# Substitutions in a minibinder against an actinomycete response regulator

The target was a response regulator from Actinomycetes, a protein with a CheY-like receiver domain and a helix-turn-helix DNA-binding domain, of which this sequence may cover only one. The binder had 83 residues. All structures and outcomes here were computed, and no affinity was measured.

Target sequence: MSPARDSRTSPEPGTSPAQASEPADAALRVILVDDENLIRSALATMLSLEADLDVRGEAATVADGLCLAEAVQPDVAVLDLQLPDGDGLELAARIGEASPATRCLVLTSHARPGYLKRALAQGVLGFLPKTSSADQLARAVRSVAAGRRQGWI

Starting binder: MDDLAEELLKLLRRGSPDAIEAAKEALRDILKDLGEGDDHDDYDDYIREFDEIISGDDEDPREQAKEIVQIIYQILILFSERQ

Here is the predicted structure of the unmutated complex.
């Protein structure tokens, strides 16, 4: 019995158990780091169309991605593996220091030998091909935010 | 192609029914051009998927926007892989 939806909430007057009004108020805060402008814009659009996801910023480099993560302190950072000033696994490690509550999900067009091994060793929770569907990506973001591994080959 | 993709993404972010209809028209034009090119087989699945979206247009505009963005994204990934 958790109907509170409609409670959009009929402005309840009382004490309420409404602790858990739900997901729209608790949208997961997401940032994106990818150096291809159109691909990054499409990813942002895909995620923004999910009611429980809130894209809070975008960056095109490791340096800018780190600054963005520090400023936003997101729930999830979605990182392209190949960036012009480093790689996404390096960025994930630095985000782990600058924003310890942030979980990282890595997307890649080109898996190179050893990247998966590095991702596991660095505690990256999600590693997905960029060919993943919009639904797969959204599910991966939600799972990674909850601390679960996602999308491993 | 880049200018059209940018306009499509702007329309989809707005998410209104009118913007979604404009995005469908633009995507139809893109897919027609791709289906007539030398690499037309690469896009057959996307053309079929788009035809299904158009056929079921009594759906929630937000869900339609998600399907359209997915097609655009996959096409952009294909172009990126051809470098």
């Amino acid at each position: 019995m958790s109907p509170a939806r409609d409670s959009r909430t009929s402005p309840e007057p009382g004490t309420s158990p409404a602790q858990a009004s739900e997901p729209a108020d608790a949208a997961l805060r997401v940032i994106l780091v990818d150096d291809e402008n159109l691909i990054r814009s499409a990813l942002a659009t895909m995620l923004s169309l999910e009611a429980d996801l809130d894209v809070r910023g975008e960056a095109a480099t490791v340096a800018d991605g780190l600054c963005l993560a520090e400023a936003v302190q997101p729930d999830v950072a979605v990182l392209d593996l190949q960036l012009p000033d480093g790689d996404g696994l390096e960025l994930a490690a630095r985000i782990g220091e600058a924003s310890p509550a942030t979980r990282c999900l890595v997307l890649t067009s080109h898996a190179r030998p050893g990247y998966l091994k590095r991702a596991l060793a660095q505690g990256v929770l999600g590693f997905l091909p960029k060919t993943s569907s919009a639904d797969q990506l959204a599910r991966a973001v939600r799972s990674v935010a909850a601390g679960r591994r996602q999308g491993w080959i | 192609m880049d200018d059209l993709a940018e306009e499509l993404l702007k329309l989809l972010r707005r998410g209104s029914p009118d913007a979604i209809e404009a995005a469908k028209e633009a995507l139809r034009d893109i897919l027609k051009d791709l289906g007539e090119g030398d690499d037309h087989d690469d896009y057959d699945d996307y053309i079929r998927e788009f035809d299904e979206i158009i056929s079921g247009d009594d759906e929630d505009p937000r869900e339609q926007a998600k399907e359209i963005v997915q097609i655009i994204y996959q096409i952009l990934i294909l172009f990126s892989e051809r470098q």

The target's site centred on a largely nonpolar helix running from Leu38 to Leu49, flanked by the acidic loop residues Glu36 and Glu50. Beside it lay the Lys130–Ser133 loop, followed by Ala134 and Leu137 in another helix. The binder met this surface with its helices 1 and 4.

Each mutant was made from, and compared with, the baseline, meaning the best design up to that point.

## 1. S80K

S80K was annotated as affinity-neutral in the prediction. Ser80, in binder helix 4, had hydrogen-bonded to the target's Glu36, whereas lysine lay against that glutamate and formed a salt bridge. Elsewhere, binder Arg13 gained a salt bridge to target Glu58 and lost its hydrogen bond to Thr45. Exposed charge pairs compete with water, which may explain the lack of benefit. The baseline was unchanged.

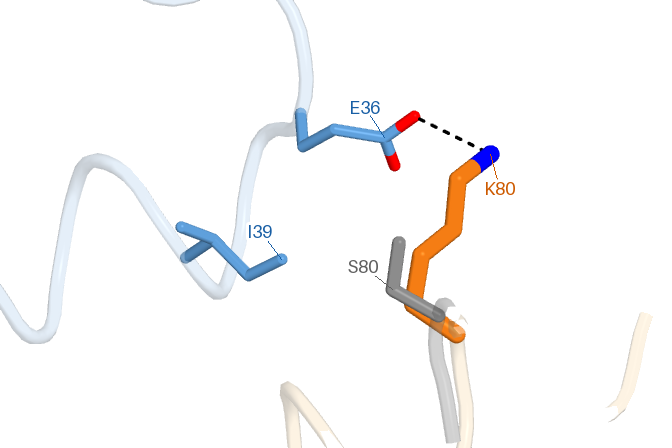
S80K near target Glu36 and Ile39, with the old side chain in gray, the new one in orange and target residues in blue. These views use one predicted model apiece and draw its polar contacts as dashes; the text goes by what most predictions agree on, which may be fewer bonds.

## 2. L9N

With L9N, the binder was predicted to hold the target more loosely. Leu9, in helix 1, had rested on the target's Ser41, Ala42 and Thr45. Asparagine kept the first two but no longer reached Thr45. A polar amide was probably a poor replacement for leucine's snug, nonpolar cover of these small residues. Leucine was retained.

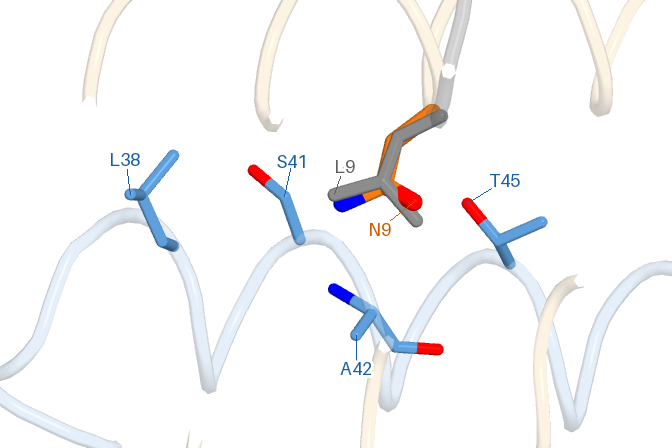
L9N beside target Leu38, Ser41, Ala42 and Thr45.

## 3. E6D

What E6D did to predicted binding was leave it as it was. Glu6, in binder helix 1, had only grazed the target's Leu38, and the shorter aspartate settled against it. The Arg13 salt bridge to target Glu58 also appeared. Exchanging one acid for another beside a leucine presumably buried little extra nonpolar surface, and the substitution was not kept.

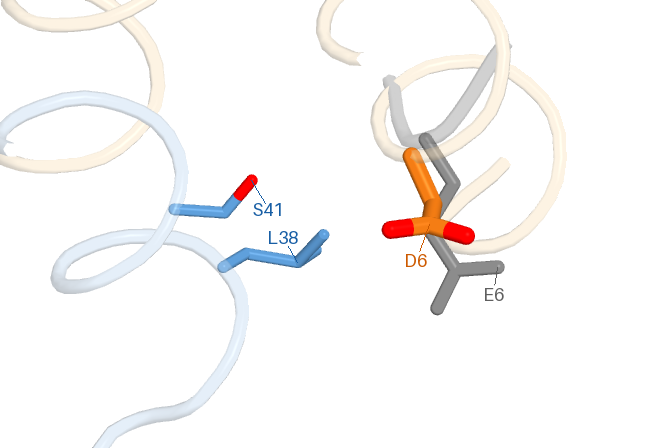
E6D beside target Leu38 and Ser41.

## 4. A5K, Q74M and Q83E

Relative to the baseline, the mutant with A5K, Q74M and Q83E was expected to bind worse. In binder helix 1, Lys5 touched the target's Leu38 as alanine had, but brought a charge next to it. In helix 4, Met74 leaned on target Thr131 in place of glutamine's hydrogen bond to that residue's backbone. The binder's terminal residue 83 made no lasting contact in either form. The larger residue at 5 or the nonpolar one at 74 may have fitted poorly, but neither was isolated. The mutant was dropped.

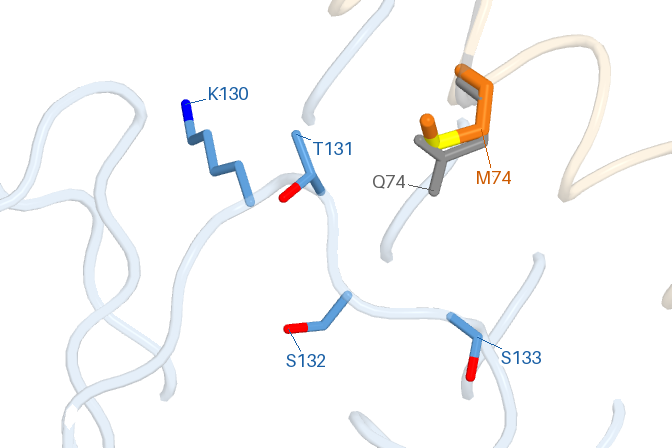
Q74M beside target Lys130, Thr131, Ser132 and Ser133.

## 5. Q64M

Upon Q64M, the complex was predicted to form more readily. Position 64 lay in binder helix 4, but neither glutamine nor methionine touched the target consistently. Binder Arg13 gained the salt bridge to Glu58, though that had also appeared in two neutral mutants. The contacts therefore did not explain the gain. Methionine may have steadied the binder's own fold. Q64M entered the baseline.

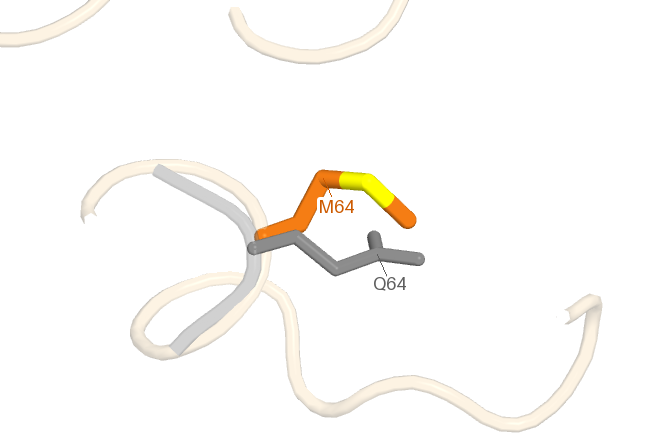
Q64M, with no target residue close enough to be drawn.

## 6. L9E, A65V and K66E

The binder was changed by L9E, A65V and K66E. What followed for predicted binding was severe impairment, and the mutant could not be placed reliably on the target. In the baseline, Leu9 had covered target Ser41, Ala42 and Thr45. Ala65 and Lys66, in helix 4, had met Leu49, with the lysine also pairing with Glu50.

Glu9 would have put charge on a packing surface, Glu66 could have repelled Glu50, and branched Val65 could have crowded Leu49. These possibilities could not be separated, and none of the substitutions was kept.

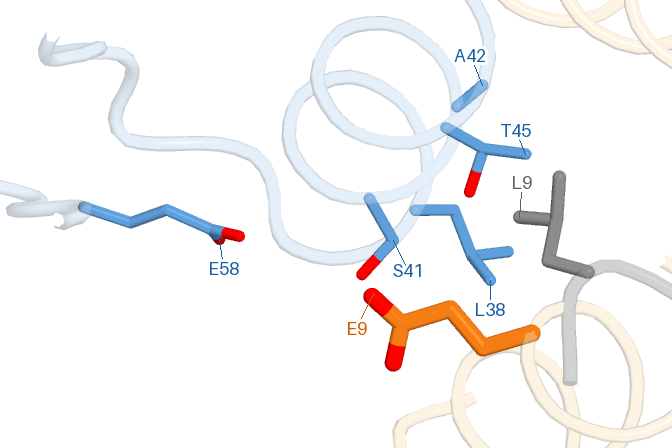
L9E with target Leu38, Ser41, Ala42, Thr45 and Glu58.

## 7. R13E, D60T and Q70D

The combination of R13E, D60T and Q70D was annotated as affinity-enhancing in the prediction. In binder helix 1, Glu13 kept a hydrogen bond to target Thr45 but gave up arginine's packing there, its bond to the Ser41 backbone and its salt bridge to Glu58. Loop position 60 stayed away from the target. In helix 4, Asp70 preserved glutamine's contact with Ser133 and hydrogen bond to the Ala134 backbone, and also nestled against Ala134.

New contacts joined binder Leu12 to Thr45, Tyr73 to Leu137, and Gln74 to the Ser132 backbone. A short carboxylate suits exposed backbone amides near the start of a helix, so Asp70 may have helped seat the binder, although the gain belonged to the set. All three were carried forward.

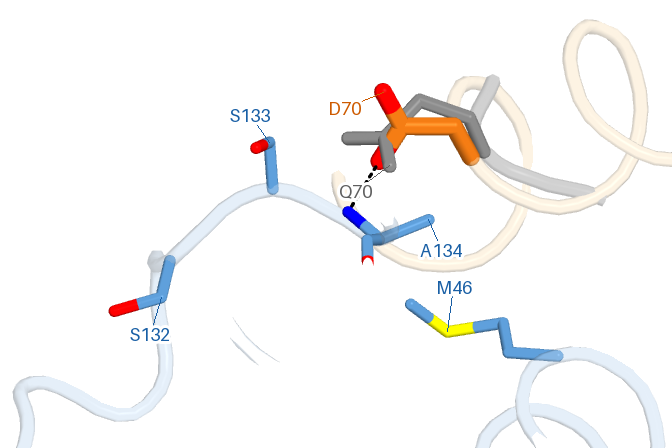
Q70D beside target Met46, Ser132, Ser133 and Ala134.

## 8. A65F, D70L and L76S

With A65F, D70L and L76S, the binder was predicted to hold the target far more loosely, and no dependable binding geometry emerged. All three lay in helix 4. Phenylalanine added a large ring where Ala65 had met target Leu49, leucine could not reproduce Asp70's hydrogen bond to the Ala134 backbone, and serine removed the nonpolar surface that Leu76 had offered Leu38. Any of these could have contributed. The baseline stood.

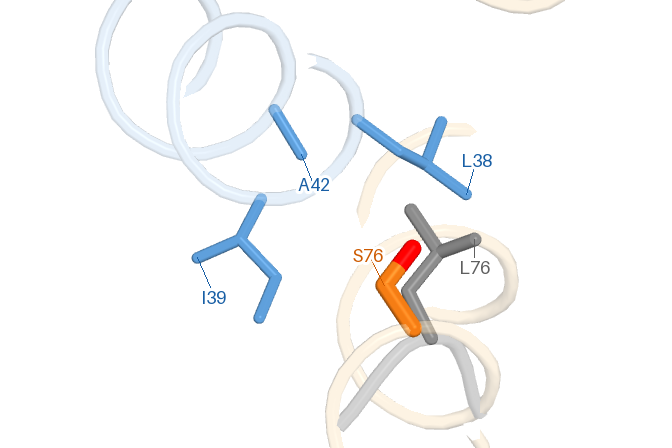
L76S with target Leu38, Ile39 and Ala42.

## 9. E6K, L9Y and Q74F

What E6K, L9Y and Q74F did to predicted binding was weaken it greatly. Lys6 only brushed target Leu38, against which Glu6 had been resting in this baseline. Tyr9 kept leucine's contacts with Ser41 and Ala42 and added a hydrogen bond to the Leu38 backbone. Phe74 lost glutamine's bonds to the Thr131 and Ser132 backbones and found no stable partner.

Binder Arg62 and Lys66 gained salt bridges to Glu50 and Asp135, respectively, and Leu76 reached Ile39. However, Tyr73 left Leu137 and Ser80 lost its bond to Glu36. These scattered changes suggested that the bulky rings had shifted the binder. The mutant was discarded.

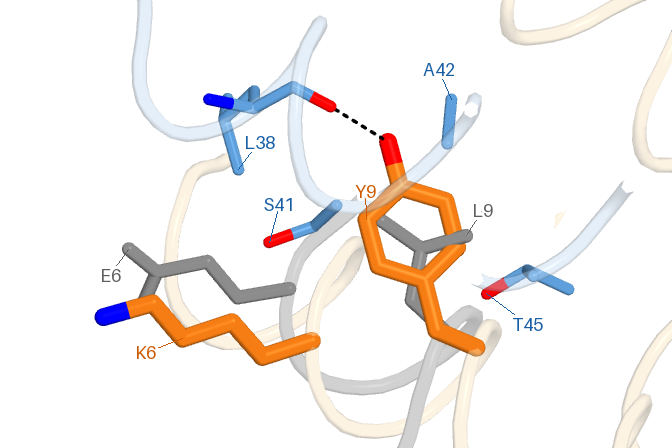
L9Y and E6K beside target Leu38, Ser41, Ala42 and Thr45.

## 10. S80K

Relative to the baseline, which now carried four substitutions, S80K was expected to bind about the same. Lysine again replaced serine's hydrogen bond to target Glu36 with packing and a salt bridge, and this time it also reached Ile39. The added contact seemed to be worth little, and Ser80 stayed.

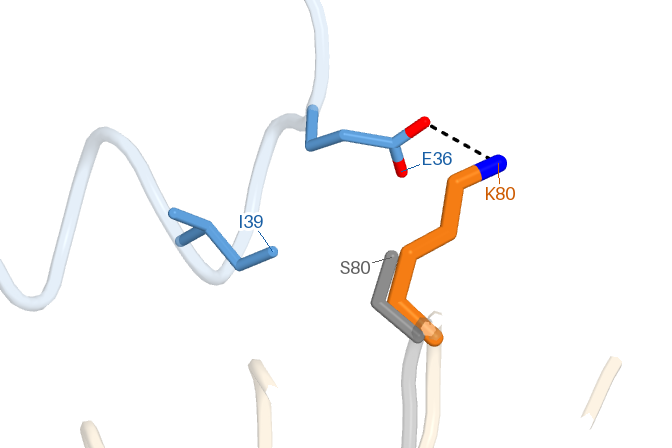
S80K beside target Glu36 and Ile39.

## 11. A5I, D70H and I77V

Upon A5I, D70H and I77V, the complex was predicted to form less readily. Ile5 touched target Leu38, as alanine had. His70 lay against Met46, Ser133 and Ala134 but lacked aspartate's backbone hydrogen bond. In helix 4, the shorter Val77 kept isoleucine's contact with Lys130 and lost Ile39.

Binder Tyr73 and Leu76 picked up Ile39, while the links from Leu12 to Thr45, Tyr73 to Leu137 and Gln74 to the Thr131 backbone disappeared. Poorer anchoring at 70 and thinner packing at 77 were plausible causes, though neither was tested alone. The baseline was kept.

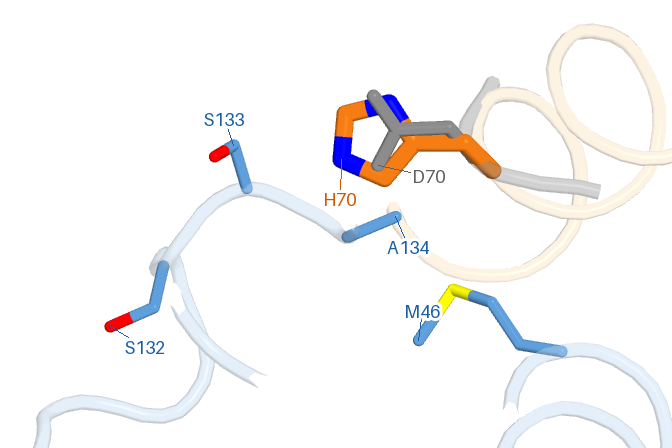
D70H beside target Met46, Ser132, Ser133 and Ala134.

## 12. E6L, L9Q and V69A

The binder was changed by E6L, L9Q and V69A. What followed for computed binding was a large impairment. Leu6 maintained the contact with target Leu38. Gln9 kept Ser41 but lost Ala42, and in helix 4, Ala69 kept valine's contact with Met46 but lost Thr45. Binder Leu76 gained Ile39. Coverage of the middle of the target helix had thinned from both sides, and a polar amide at position 9 again accompanied a loss. Nothing was carried forward.

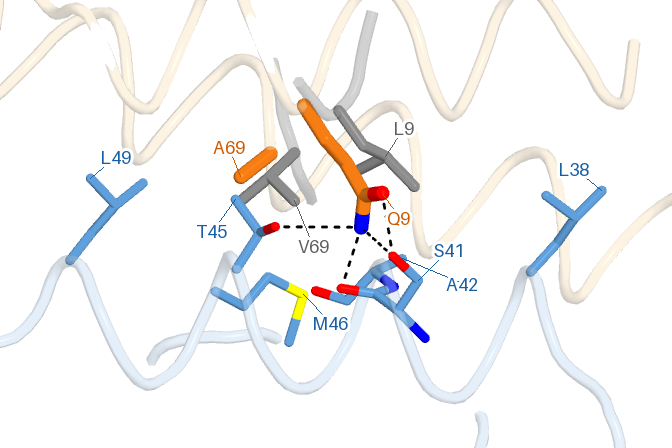
L9Q and V69A with target Leu38, Ser41, Ala42, Thr45, Met46 and Leu49.

## 13. E6L, I47V and V69A

The combination of E6L, I47V and V69A was annotated as affinity-neutral in the prediction. As before, Leu6 lay on target Leu38, and Ala69 held Met46 without reaching Thr45. Position 47, in binder helix 3, was outside the interface with either side chain. Since E6L and V69A were tolerated here with Leu9 intact, L9Q was probably the main liability in mutant 12, perhaps compounded by the smaller residue at 69. The baseline did not change.

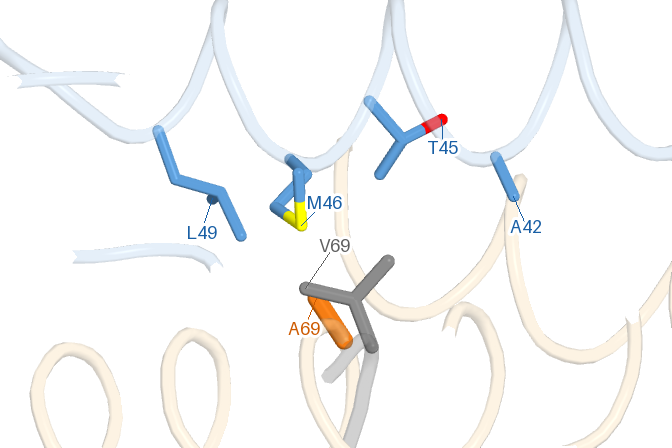
V69A beside target Ala42, Thr45, Met46 and Leu49.

## 14. A65M, V69H and L76V

With A65M, V69H and L76V, the binder was predicted to hold the target much more loosely, and its placement was uncertain. Ala65, Val69 and Leu76 had formed a nonpolar stripe along helix 4, meeting target Leu49, Thr45 with Met46, and Leu38, respectively. Methionine and the more polar histidine may have overfilled one end, while valine shortened the reach at the other. The mutant was set aside.

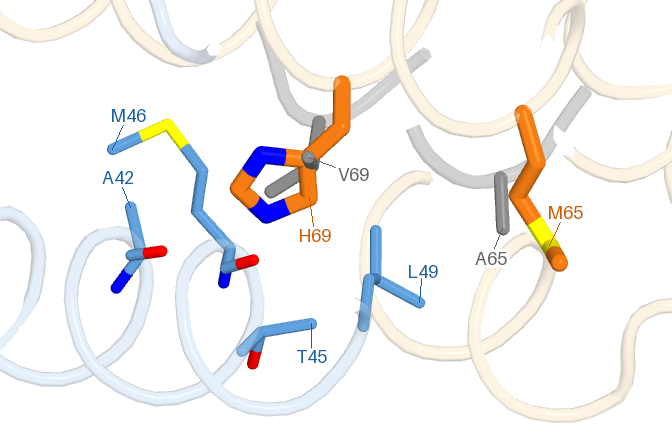
V69H and A65M with target Ala42, Thr45, Met46 and Leu49.

## 15. A65I, V69G and L76N

What A65I, V69G and L76N did to predicted binding was weaken it sharply, leaving no trustworthy model of the complex. Isoleucine added bulk facing target Leu49, glycine removed the side chain that had met Thr45 and Met46, and asparagine offered Leu38 a polar group. Glycine also tends to destabilize helices. Every mutant that enlarged Ala65 had fared very poorly, but always alongside other suspect substitutions. The baseline was retained.

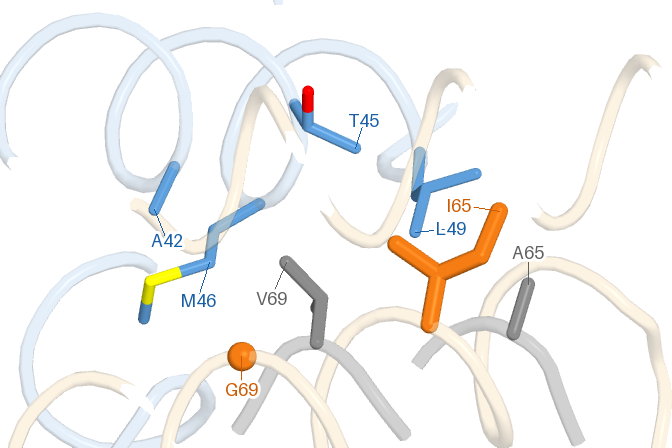
V69G and A65I, laid onto the earlier design's pose, with target Ala42, Thr45, Met46 and Leu49.

## 16. D2E, G15A and S80K

Relative to the baseline, the mutant with D2E, G15A and S80K was expected to bind better. Glu2, in helix 1, touched target Leu38 as aspartate had. Loop residue 15 had no persistent target contact before or after. Lys80 again traded serine's hydrogen bond for a salt bridge to Glu36 and packing on Glu36 and Ile39, while binder Leu12 lost Thr45.

S80K alone had been neutral on this same baseline, so the gain apparently needed at least one of its companions. Glutamate favors helices more than aspartate, and alanine restricts a loop more than glycine, but the contacts did not settle the cause. All three were adopted.

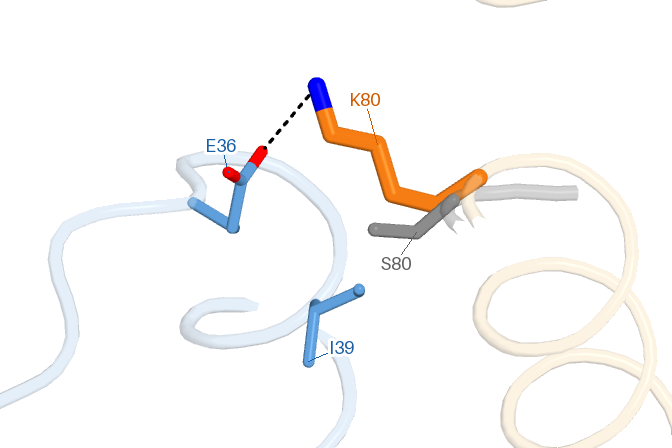
S80K, from the three-substitution mutant, beside target Glu36 and Ile39.

## 17. Q74A

Upon Q74A, the complex was predicted to form about as readily as before. Alanine gave up glutamine's packing on target Thr131 and its hydrogen bonds to the Thr131 and Ser132 backbones. Binder Asp70 also lost its packing on Ala134, while Lys66 gained a salt bridge to Asp135. Glutamine's bonds thus seemed dispensable, so their loss alone was unlikely to explain mutants 4 and 9. Gln74 was retained.

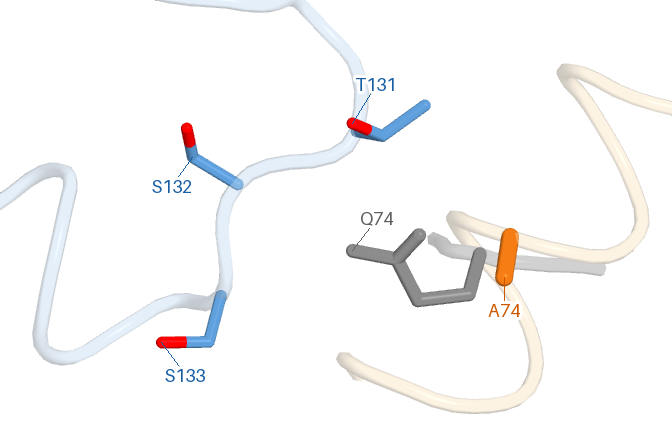
Q74A beside target Thr131, Ser132 and Ser133.

## The best design

Mutant 16 was the best overall and was predicted to bind far better than the starting binder, with a confidently modelled interface. It carried D2E, R13E, G15A, D60T, Q64M, Q70D and S80K.

Final binder: MEDLAEELLKLLERASPDAIEAAKEALRDILKDLGEGDDHDDYDDYIREFDEIISGDDETPREMAKEIVDIIYQILILFKERQ

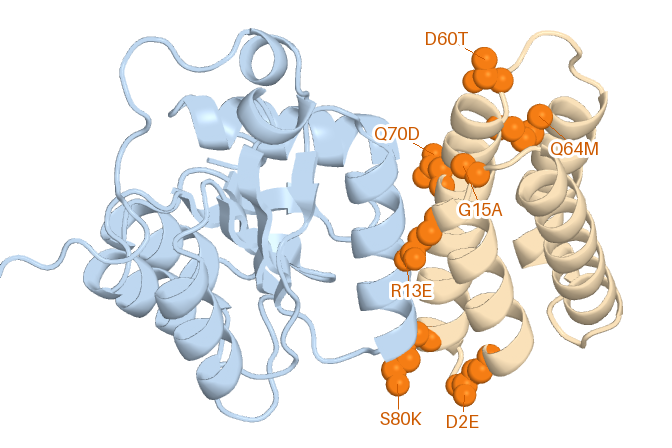
The whole final complex, with the target in pale blue, the binder in pale orange and side chains that differ from the start as orange spheres.

## What the predictions favored at this site

The predictions favored close nonpolar packing along the target's Leu38–Leu49 helix. The clearest preference was for leucine at binder position 9, over Ser41, Ala42 and Thr45. Binder Tyr73 had the broadest reach, spanning Ile39, Ala42, Leu43, Met46, Lys130 and Leu137 and bonding to the Lys130 backbone, though it was never varied. Around it, the favored designs had alanine at 5 and 65, valine or alanine at 69, Leu76 against Leu38, and Ile77 against Ile39 and Lys130.

At the edges, they had a hydrogen-bond acceptor at 70 for the Ala134 backbone, Glu13 bonded to Thr45, and Lys66 and Lys80 facing target Glu50 and Glu36. Position 80 accepted serine or lysine, and 74 accepted glutamine or alanine. Met64 helped from outside the interface.

The predictions disfavored polar or aromatic replacements for Leu9, larger residues at 5 and 65, histidine or glycine at 69, loss of the backbone bond at 70, bulky nonpolar residues at 74, and shorter or polar replacements for Leu76. Apart from L9N, these warnings came from combined substitutions and remained tentative for any single position.